Fitting a nanobody to enterobactin synthase component B

A tryptophan, flanked by a leucine and a proline, sits in a loop of our target, the bacterial protein enterobactin synthase component B. The binder is a nanobody, with binding loops CDR1, CDR2 and CDR3. Nothing here has been measured in a laboratory: structures and binding outcomes are all computed.

The target sequence is: MKKGKSHDKVRYAFLVCDMLNDFVKEGAALEVPRARTIIGNMKKELKKARKNRIPVIYCCDAHKNSDPEFNLWPRHAVRGTDGALVIEQLRPQKRDYRVQKTSYSCFYKTSLDRILKKLGITHVIITGVVTNICVLYTAADAYMRGYKIVVPDHCVAALTIREHQFALQQMKRIFHANVISVL

The starting nanobody is: QVQLQESGGGLVQAGGSLRLSCTTSGRTSSTYTISWFRQAPGEEREFVGAIRWSGKRTYYADSVKGRFTISRDNAKNTFYLQMNSLKTEDTAVYYCAASNGGGPFLPSAYDYWGQGTQVTVSS

In silico complex, binder last:
């Protein structure tokens, strides 16, 4: 045993970023049309994750109506509105964890890091939208906190293919993420 | 590679209406977002409104919501800003801008700009 052990045991968490009505539904406030193409894939991967007893954590935008972000972005994911709910096809289960955020990274001023540490997590599987925004900056924060990162590329989406591919390459090259086509 | 040209600016009395046009040429993409910004003397450019490449969604700054409308004429490669109930505060140079992709409604998110058209609203 050459002794270069940095972790005793691999423990995964499955993170679902912003699969909310305001991002996913056709005609929604901040619609990402390509987000609809990943729903079926995410359903399959969530079923596998739950079968293997991998904790599932939903990380969701949840803005106050007065949020100054609305000077820069259309109003979206306002607390207490339908737009802030996870889409029906991916409805959270009772035992799933939920994290509310008001900025891009799921870690920024949230309970996410505390939850992951309590669960003994070493590897974070990052899914959802938007690949070059919430997903990318969550991966950055995960990397800087010592987590290993997995990105199933069929479970992330951006507005354009170019932004999507750039973000995947950035996560792979700089954050050492394992970017895979099947989980 | 996208060129944008605004037209339709001018002098109008408060309460009046004006329609600006933004004609696009060169290479275009179905992923473009077309936005209107405006800049008053001594101020930074501010977001006015946007239309997504699909033409299904428009967005407006709070200061113009309900008064301004963006539309698209695909046959003419032209976008319009219909400005109603104009106020003296609407006086500015109006720019159309294009981004290949999505992003916040900040000038830095846009790669292509027209030269601007002056709108002056007199009391």
């Amino acid at each position: 045993m050459k002794k270069g052990k940095s972790h005793d045991k691999v423990r995964y968490a499955f993170l679902v970023c912003d699969m909310l009505n305001d991002f996913v539904k056709e005609g929604a406030a901040l619609e990402v049309p390509r987000a609809r193409t990943i729903i079926g894939n995410m359903k399959k991967e969530l079923k596998k994750a739950r079968k293997n007893r991998i904790p599932v954590i939903y990380c969701c935008d949840a803005h106050k109506n007065s949020d100054p972000e609305f000077n820069l972005w259309p109003r979206h994911a306002v607390r207490g509105t339908d737009g802030a709910l996870v889409i029906e096809q991916l409805r959270p289960q009772k035992r799933d964890y939920r994290v509310q955020k008001t900025s891009y990274s799921c870690f920024y001023k949230t309970s996410l890091d505390r939850i992951l540490k309590k669960l003994g997590i070493t590897h974070v599987i990052i899914t959802g939208v938007v690949t070059n925004i919430c997903v990318l900056y969550t991966a950055a924060d995960a990397y800087m906190r010592g987590y290993k990162i997995v990105v199933p590329d069929h479970c992330v989406a951006a507005l354009t293919i170019r932004e999507h591919q750039f973000a995947l390459q950035q996560m792979k090259r700089i954050f050492h993420a394992n970017v895979i086509s099947v989980l | 590679q996208v060129q944008l040209q605004e037209s339709g600016g001018g002098l109008v009395q408060a309460g009046g209406s004006l329609r600006l046009s933004c004609t696009t040429s060169g290479r275009t993409s179905s992923t473009y977002t077309i936005s209107w910004f405006r800049q008053a003397p001594g101020e930074e450019r501010e977001f006015v409104g946007a239309i997504r490449w699909s033409g299904k969604r428009t967005y407006y700054a709070d200061s113009v919501k309900g008064r301004f409308t963006i539309s698209r004429d695909n046959a003419k490669n032209t976008f319009y800003l219909q400005m109603n109930s104009l106020k003296t505060e609407d006086t500015a140079v109006y720019y159309c801008a294009a981004s290949n992709g999505g992003g916040p409604f900040l000038p830095s998110a846009y790669d292509y700009w027209g030269q601007g058209t002056q709108v002056t609203v007199s009391s």

Numbering runs sequentially along each chain, without an antibody scheme. Every replacement is made in the nanobody, on the best design so far, called the incumbent.

The starting design cannot be placed reliably on the target, so its contacts are unknown. Does R52E/F105L, in CDR2 and CDR3, improve binding? No, predicted binding declines. The mutant cannot be placed either, leaving no contacts to explain the result.

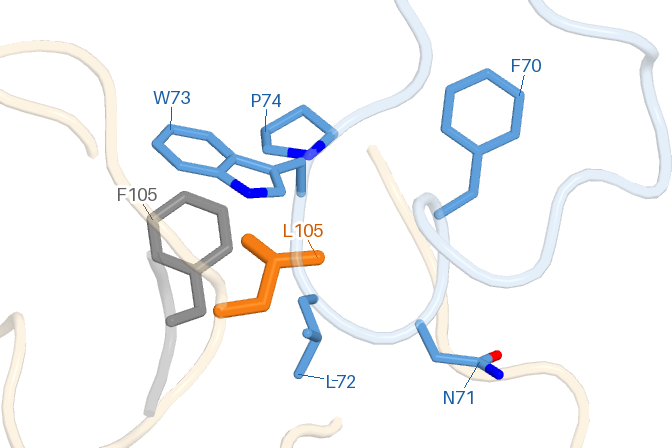
F105L near target F70 through P74, with the old side chain gray, the new one orange and target residues blue. In every panel, a dashed line is a polar contact in that particular model; a bond that most other predictions lack is treated as absent in the text.

Still without known contacts to guide you, would you expect N100Q/G102F, both in CDR3, to raise binding? It does in the prediction, and becomes the incumbent. F102 nestles among target L30, V32, W73, V130, I133 and L159, while Q100 only grazes target L159, T160 and R162. A ring filling a hydrophobic pocket, where glycine offers no side chain, is the likely reason, though the replacements are not tested separately.

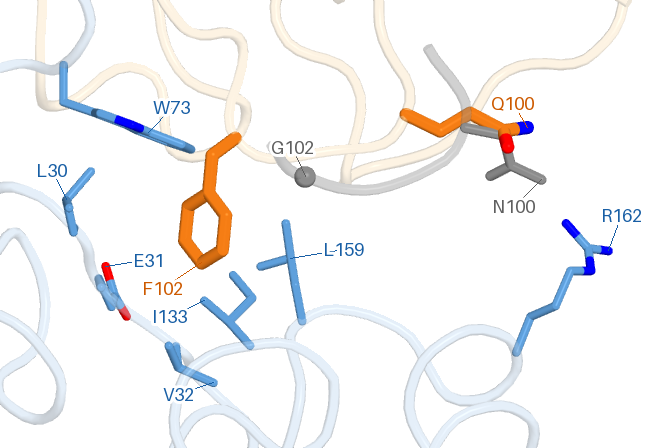
G102F and N100Q with target L30, V32, W73, I133, L159 and R162.

In CDR2, Y59 hydrogen-bonds to the backbone of target A29 and rests against P74. Which binds more tightly, Y59D or the incumbent? Neither; their predictions look equivalent, and the incumbent stays. Aspartate keeps the P74 contact without the hydrogen bond, suggesting that this bond adds little.

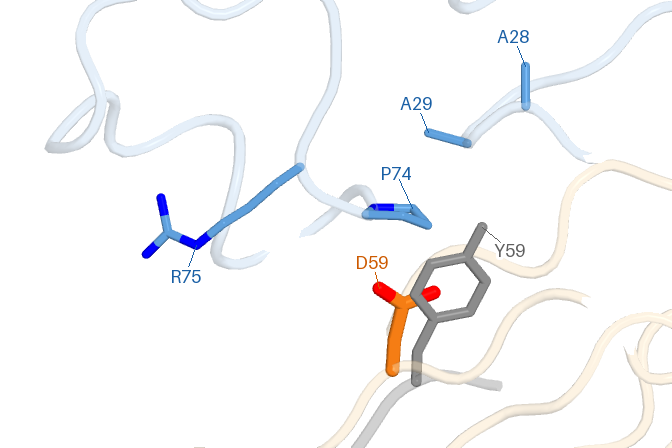
Y59D beside target A28, A29, P74 and R75.

T31 in CDR1 touches target T160, and the nanobody's R52 hydrogen-bonds to the backbone of target A29. Does T31I/R52S improve on the incumbent? No, computed binding is on a par, and the pair is dropped. Neither new residue holds a steady contact, but nanobody Y32 gains a hydrogen bond to the target's E31 backbone and a contact with L159, which may compensate.

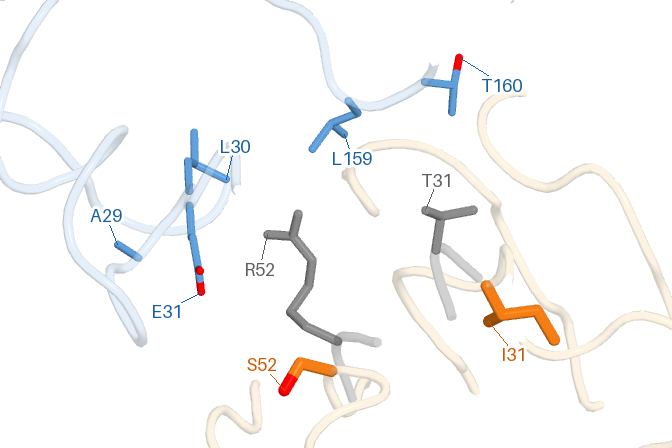
R52S and T31I with target A29, L30, E31, L159 and T160.

F105 in CDR3 lies along target N71, L72, W73 and P74, its backbone hydrogen-bonded to that of L72. Does F105S raise binding? It doesn't; it lowers predicted binding. The nanobody's position becomes uncertain, probably because a small, polar serine cannot cover the surface that the ring does.

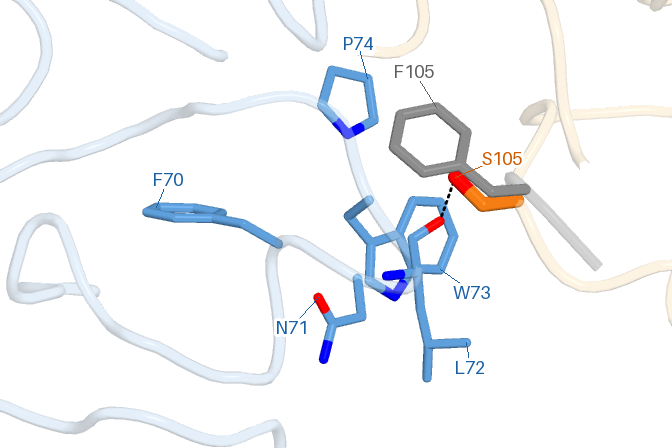
F105S beside target F70, N71, L72, W73 and P74.

Q100Y/F105S replaces that same ring along with Q100, which brushes target L159, T160 and R162. Which holds the target more tightly, mutant or incumbent? The incumbent is predicted to. Again no reliable placement emerges, so a tyrosine elsewhere in CDR3 apparently cannot make up for the missing phenylalanine.

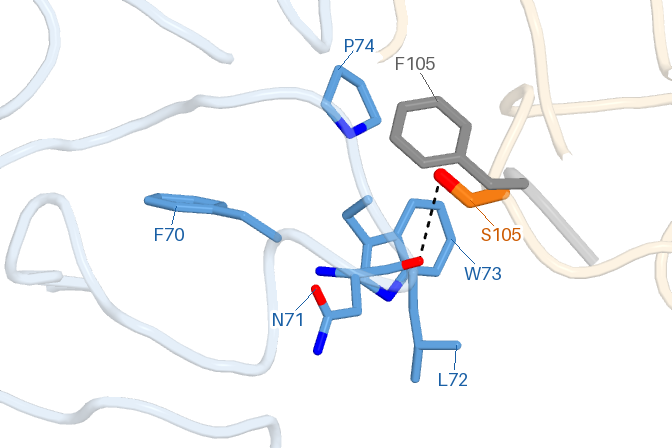
The F105S replacement of this pair, with target F70 through P74.

F105N puts an amide in place of the ring lying along target N71 through P74. Is binding improved? No, it is expected to decline, and the binding position is again unresolved. Asparagine is larger than serine but still polar. Together with the earlier leucine mutant, which also carries another replacement, this suggests a preference for a broad, nonpolar ring.

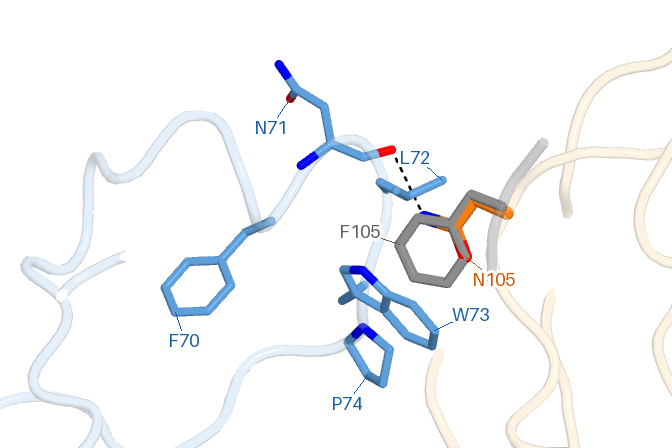
F105N beside target F70, N71, L72, W73 and P74.

Nanobody Y59 bonds to the target's A29 backbone and touches P74, while P104 in CDR3 leans on target W73. Does Y59F/P104I raise binding? It does, by a large predicted margin, and both replacements join the incumbent. F59 lies against target A29 and P74, and I104 reaches L72 as well as W73. Nanobody Y32 also picks up the target's E31 backbone and L159, though it does so in T31I/R52S without a net gain. Better hydrophobic packing is a plausible explanation, but neither replacement can claim the credit alone.

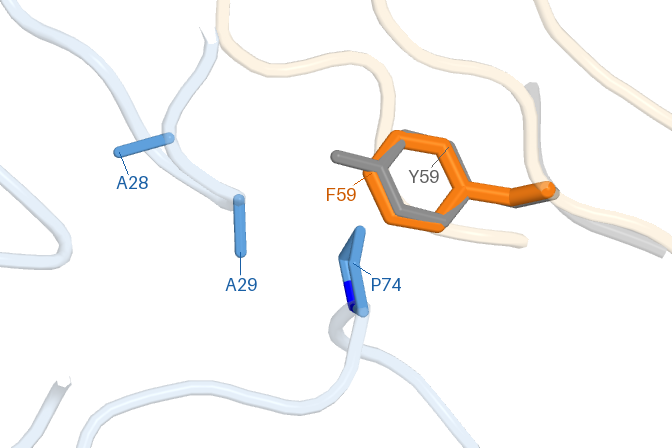
Y59F with target A28, A29 and P74.

Y32 in CDR1 now holds those E31 and L159 contacts, and nanobody F102 occupies the hydrophobic pocket. Compare Y32F/F102L with the incumbent: which binds more tightly? The incumbent, by prediction. F32 has no lasting contact, and L102 keeps target V32, W73, V130 and L159 but misses L30 and I133. Other contacts shift, with nanobody R52 and F105 losing their hydrogen bonds. Leucine may underfill the pocket, though the lost tyrosine hydroxyl could matter too.

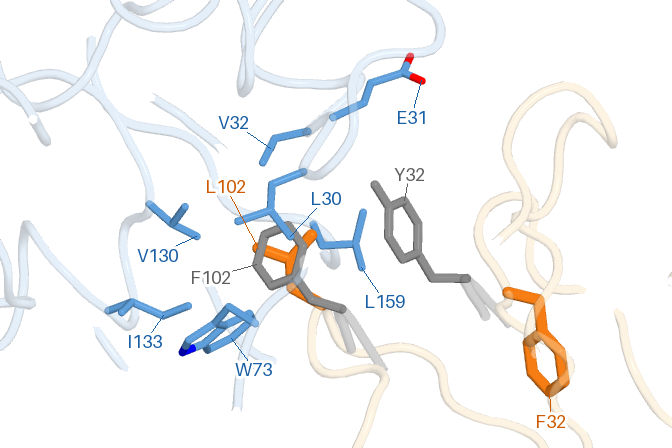
F102L and Y32F with target L30, E31, V32, W73, V130, I133 and L159.

In CDR2, R52 bonds to the target's A29 backbone and K56 forms a salt bridge with target E26. Does R52Q/K56R improve binding? No, modelled binding falls sharply. Yet Q52 bonds to the backbones of target A28 and A29, and R56 keeps the salt bridge while touching E26 and G27. Nanobody F59 slips off A29, but the contacts hardly explain so large a drop.

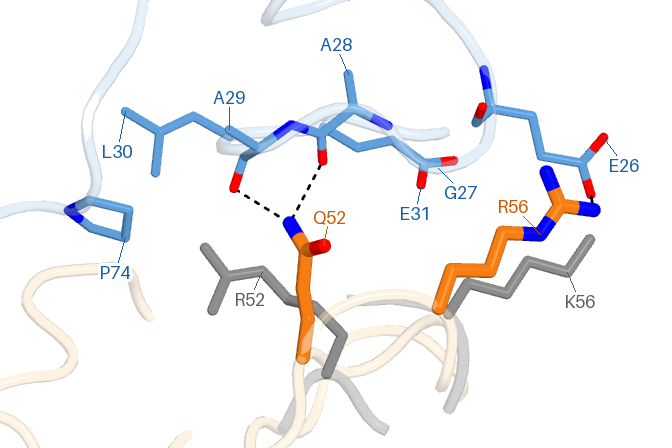
K56R and R52Q with target E26 through E31 and P74.

R52M/Q100R replaces the arginine bonded to target A29 and the glutamine skimming target L159 and T160. Does it raise binding? It doesn't; predicted binding is far lower. M52 merely brushes A29, and R100 stays as peripheral as the glutamine. Despite new packing elsewhere, nanobody Y32 loses its contacts and F59 leaves A29. Methionine cannot donate arginine's hydrogen bond, but the earlier serine mutant loses that bond without net cost, so the wider rearrangement or R100 may contribute.

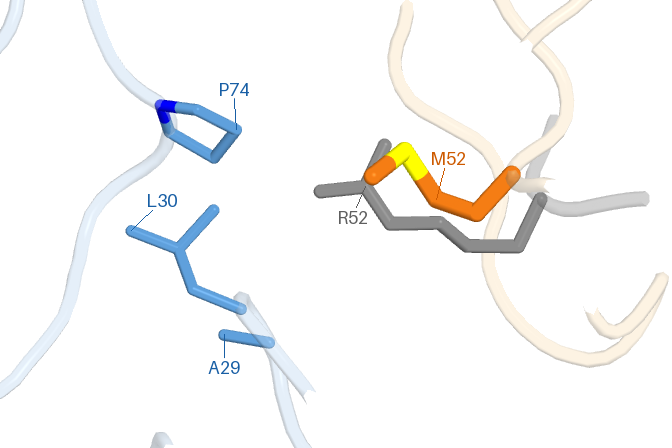
R52M near target A29, L30 and P74.

G103 in CDR3 makes no consistent contact with the target. Which binds more tightly, G103P or the incumbent? G103P is predicted to, and it becomes the new incumbent. Proline fits against target L30 and P74. Nanobody R52 adds a contact with target L30 and a bond to the E31 backbone, and nanobody W53 reaches target P33, while the Y32 contacts and the K56 salt bridge disappear. Proline probably helps by supplying nonpolar surface and stiffening the loop.

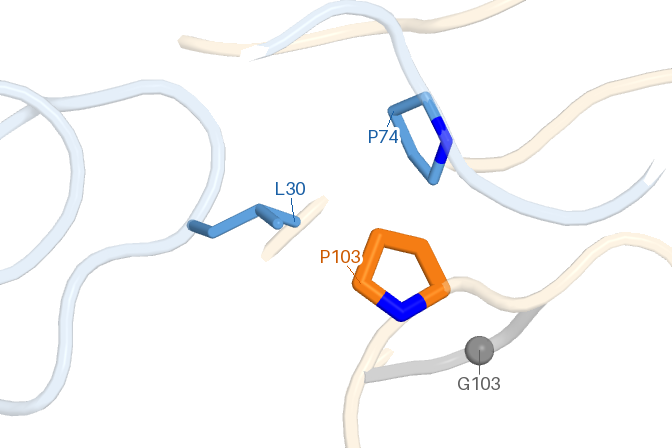
G103P with target L30 and P74.

Nanobody F59 covers target A29 and P74, and F105 still lines target N71 through P74. Does F59V/F105H bring an improvement? No, computed binding declines steeply. H105 keeps the ring's contacts and even adds hydrogen bonds to the target backbone at F70 and N71. However, V59 reaches only P74, and the nanobody's R52 and W53 lose packing. Valine may be too short, or burying polar histidine may cost more than its bonds repay.

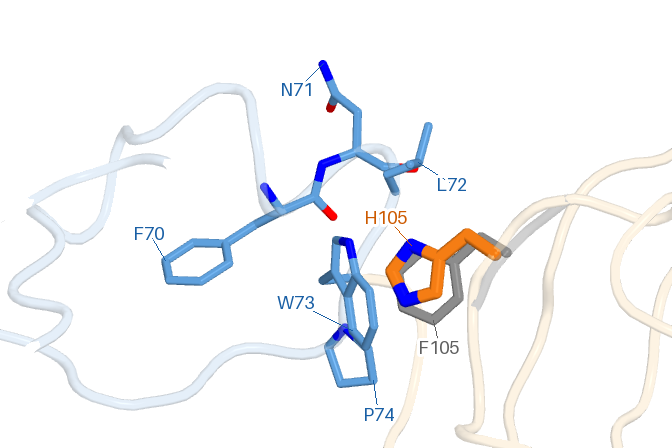
F105H beside target F70, N71, L72, W73 and P74.

In CDR3, G101 lightly touches target L159, and P103 meets target L30 and P74. Does G101N/P103L raise binding? It doesn't; the prediction is weaker. N101 remains marginal, while L103 contacts target L72 and W73 instead. The K56 salt bridge returns, but nanobody R52 loses target L30 and E31, and F59 loses A29. This fits the idea that proline sets a useful loop shape, although losing the glycine could also disturb it.

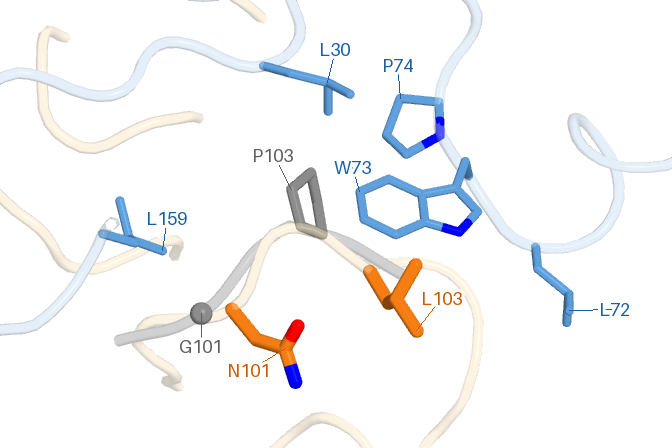
P103L and G101N with target L30, L72, W73, P74 and L159.

F59V/F102M exchanges the ring on target A29 and P74 and the ring in the hydrophobic pocket. Which binds more tightly, this mutant or the incumbent? The incumbent, by a wide predicted margin. V59 again misses A29, and M102 keeps target L30, V32, W73 and L159 but not V130 or I133. Reduced nonpolar packing at both places is the likely cost, though their shares cannot be separated.

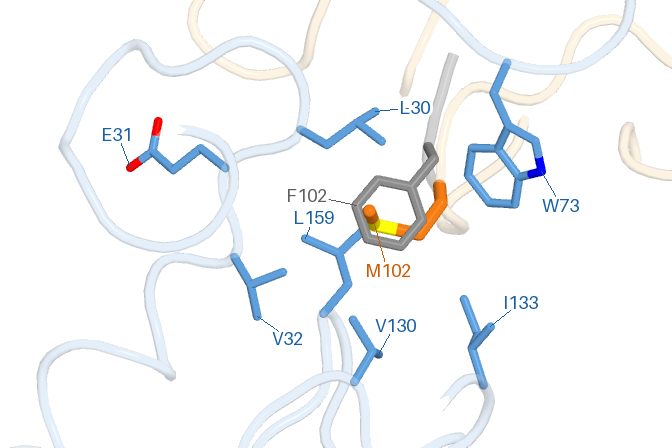
F102M among target L30, V32, W73, V130, I133 and L159.

The best design overall carries Y59F/N100Q/G102F/G103P/P104I. It is predicted to bind far better than the start, with moderate confidence in its modelled interface.

Its sequence is: QVQLQESGGGLVQAGGSLRLSCTTSGRTSSTYTISWFRQAPGEEREFVGAIRWSGKRTFYADSVKGRFTISRDNAKNTFYLQMNSLKTEDTAVYYCAASQGFPIFLPSAYDYWGQGTQVTVSS

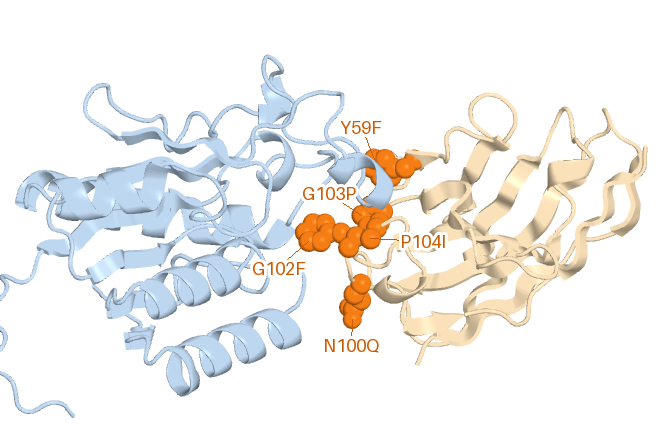
The whole final complex, with the target pale blue, the nanobody pale orange and side chains that differ from the start as orange spheres.

What, then, does this target want? The predictions favor a hydrophobic stretch of CDR3 around target W73: phenylalanine at 102 reaching into the pocket as far as V130 and I133, proline at 103 against L30 and P74, isoleucine at 104 on W73, and phenylalanine at 105 along N71 through P74, with nanobody L106 touching target L72. In CDR2 they favor phenylalanine at 59 over target A29 and P74. The unchanged R52 and R57 hydrogen-bond to the target's loop backbone, and nanobody W53 covers target P33 and L159.

The predictions discourage small polar residues at nanobody position 105. With less certainty, since these replacements come in pairs, they also discourage histidine there, leucine or methionine at 102, leucine at 103, valine at 59, and glutamate, glutamine or methionine at 52. Extra hydrogen bonds are no assurance of better predicted binding here; well-fitted nonpolar side chains are the better guide.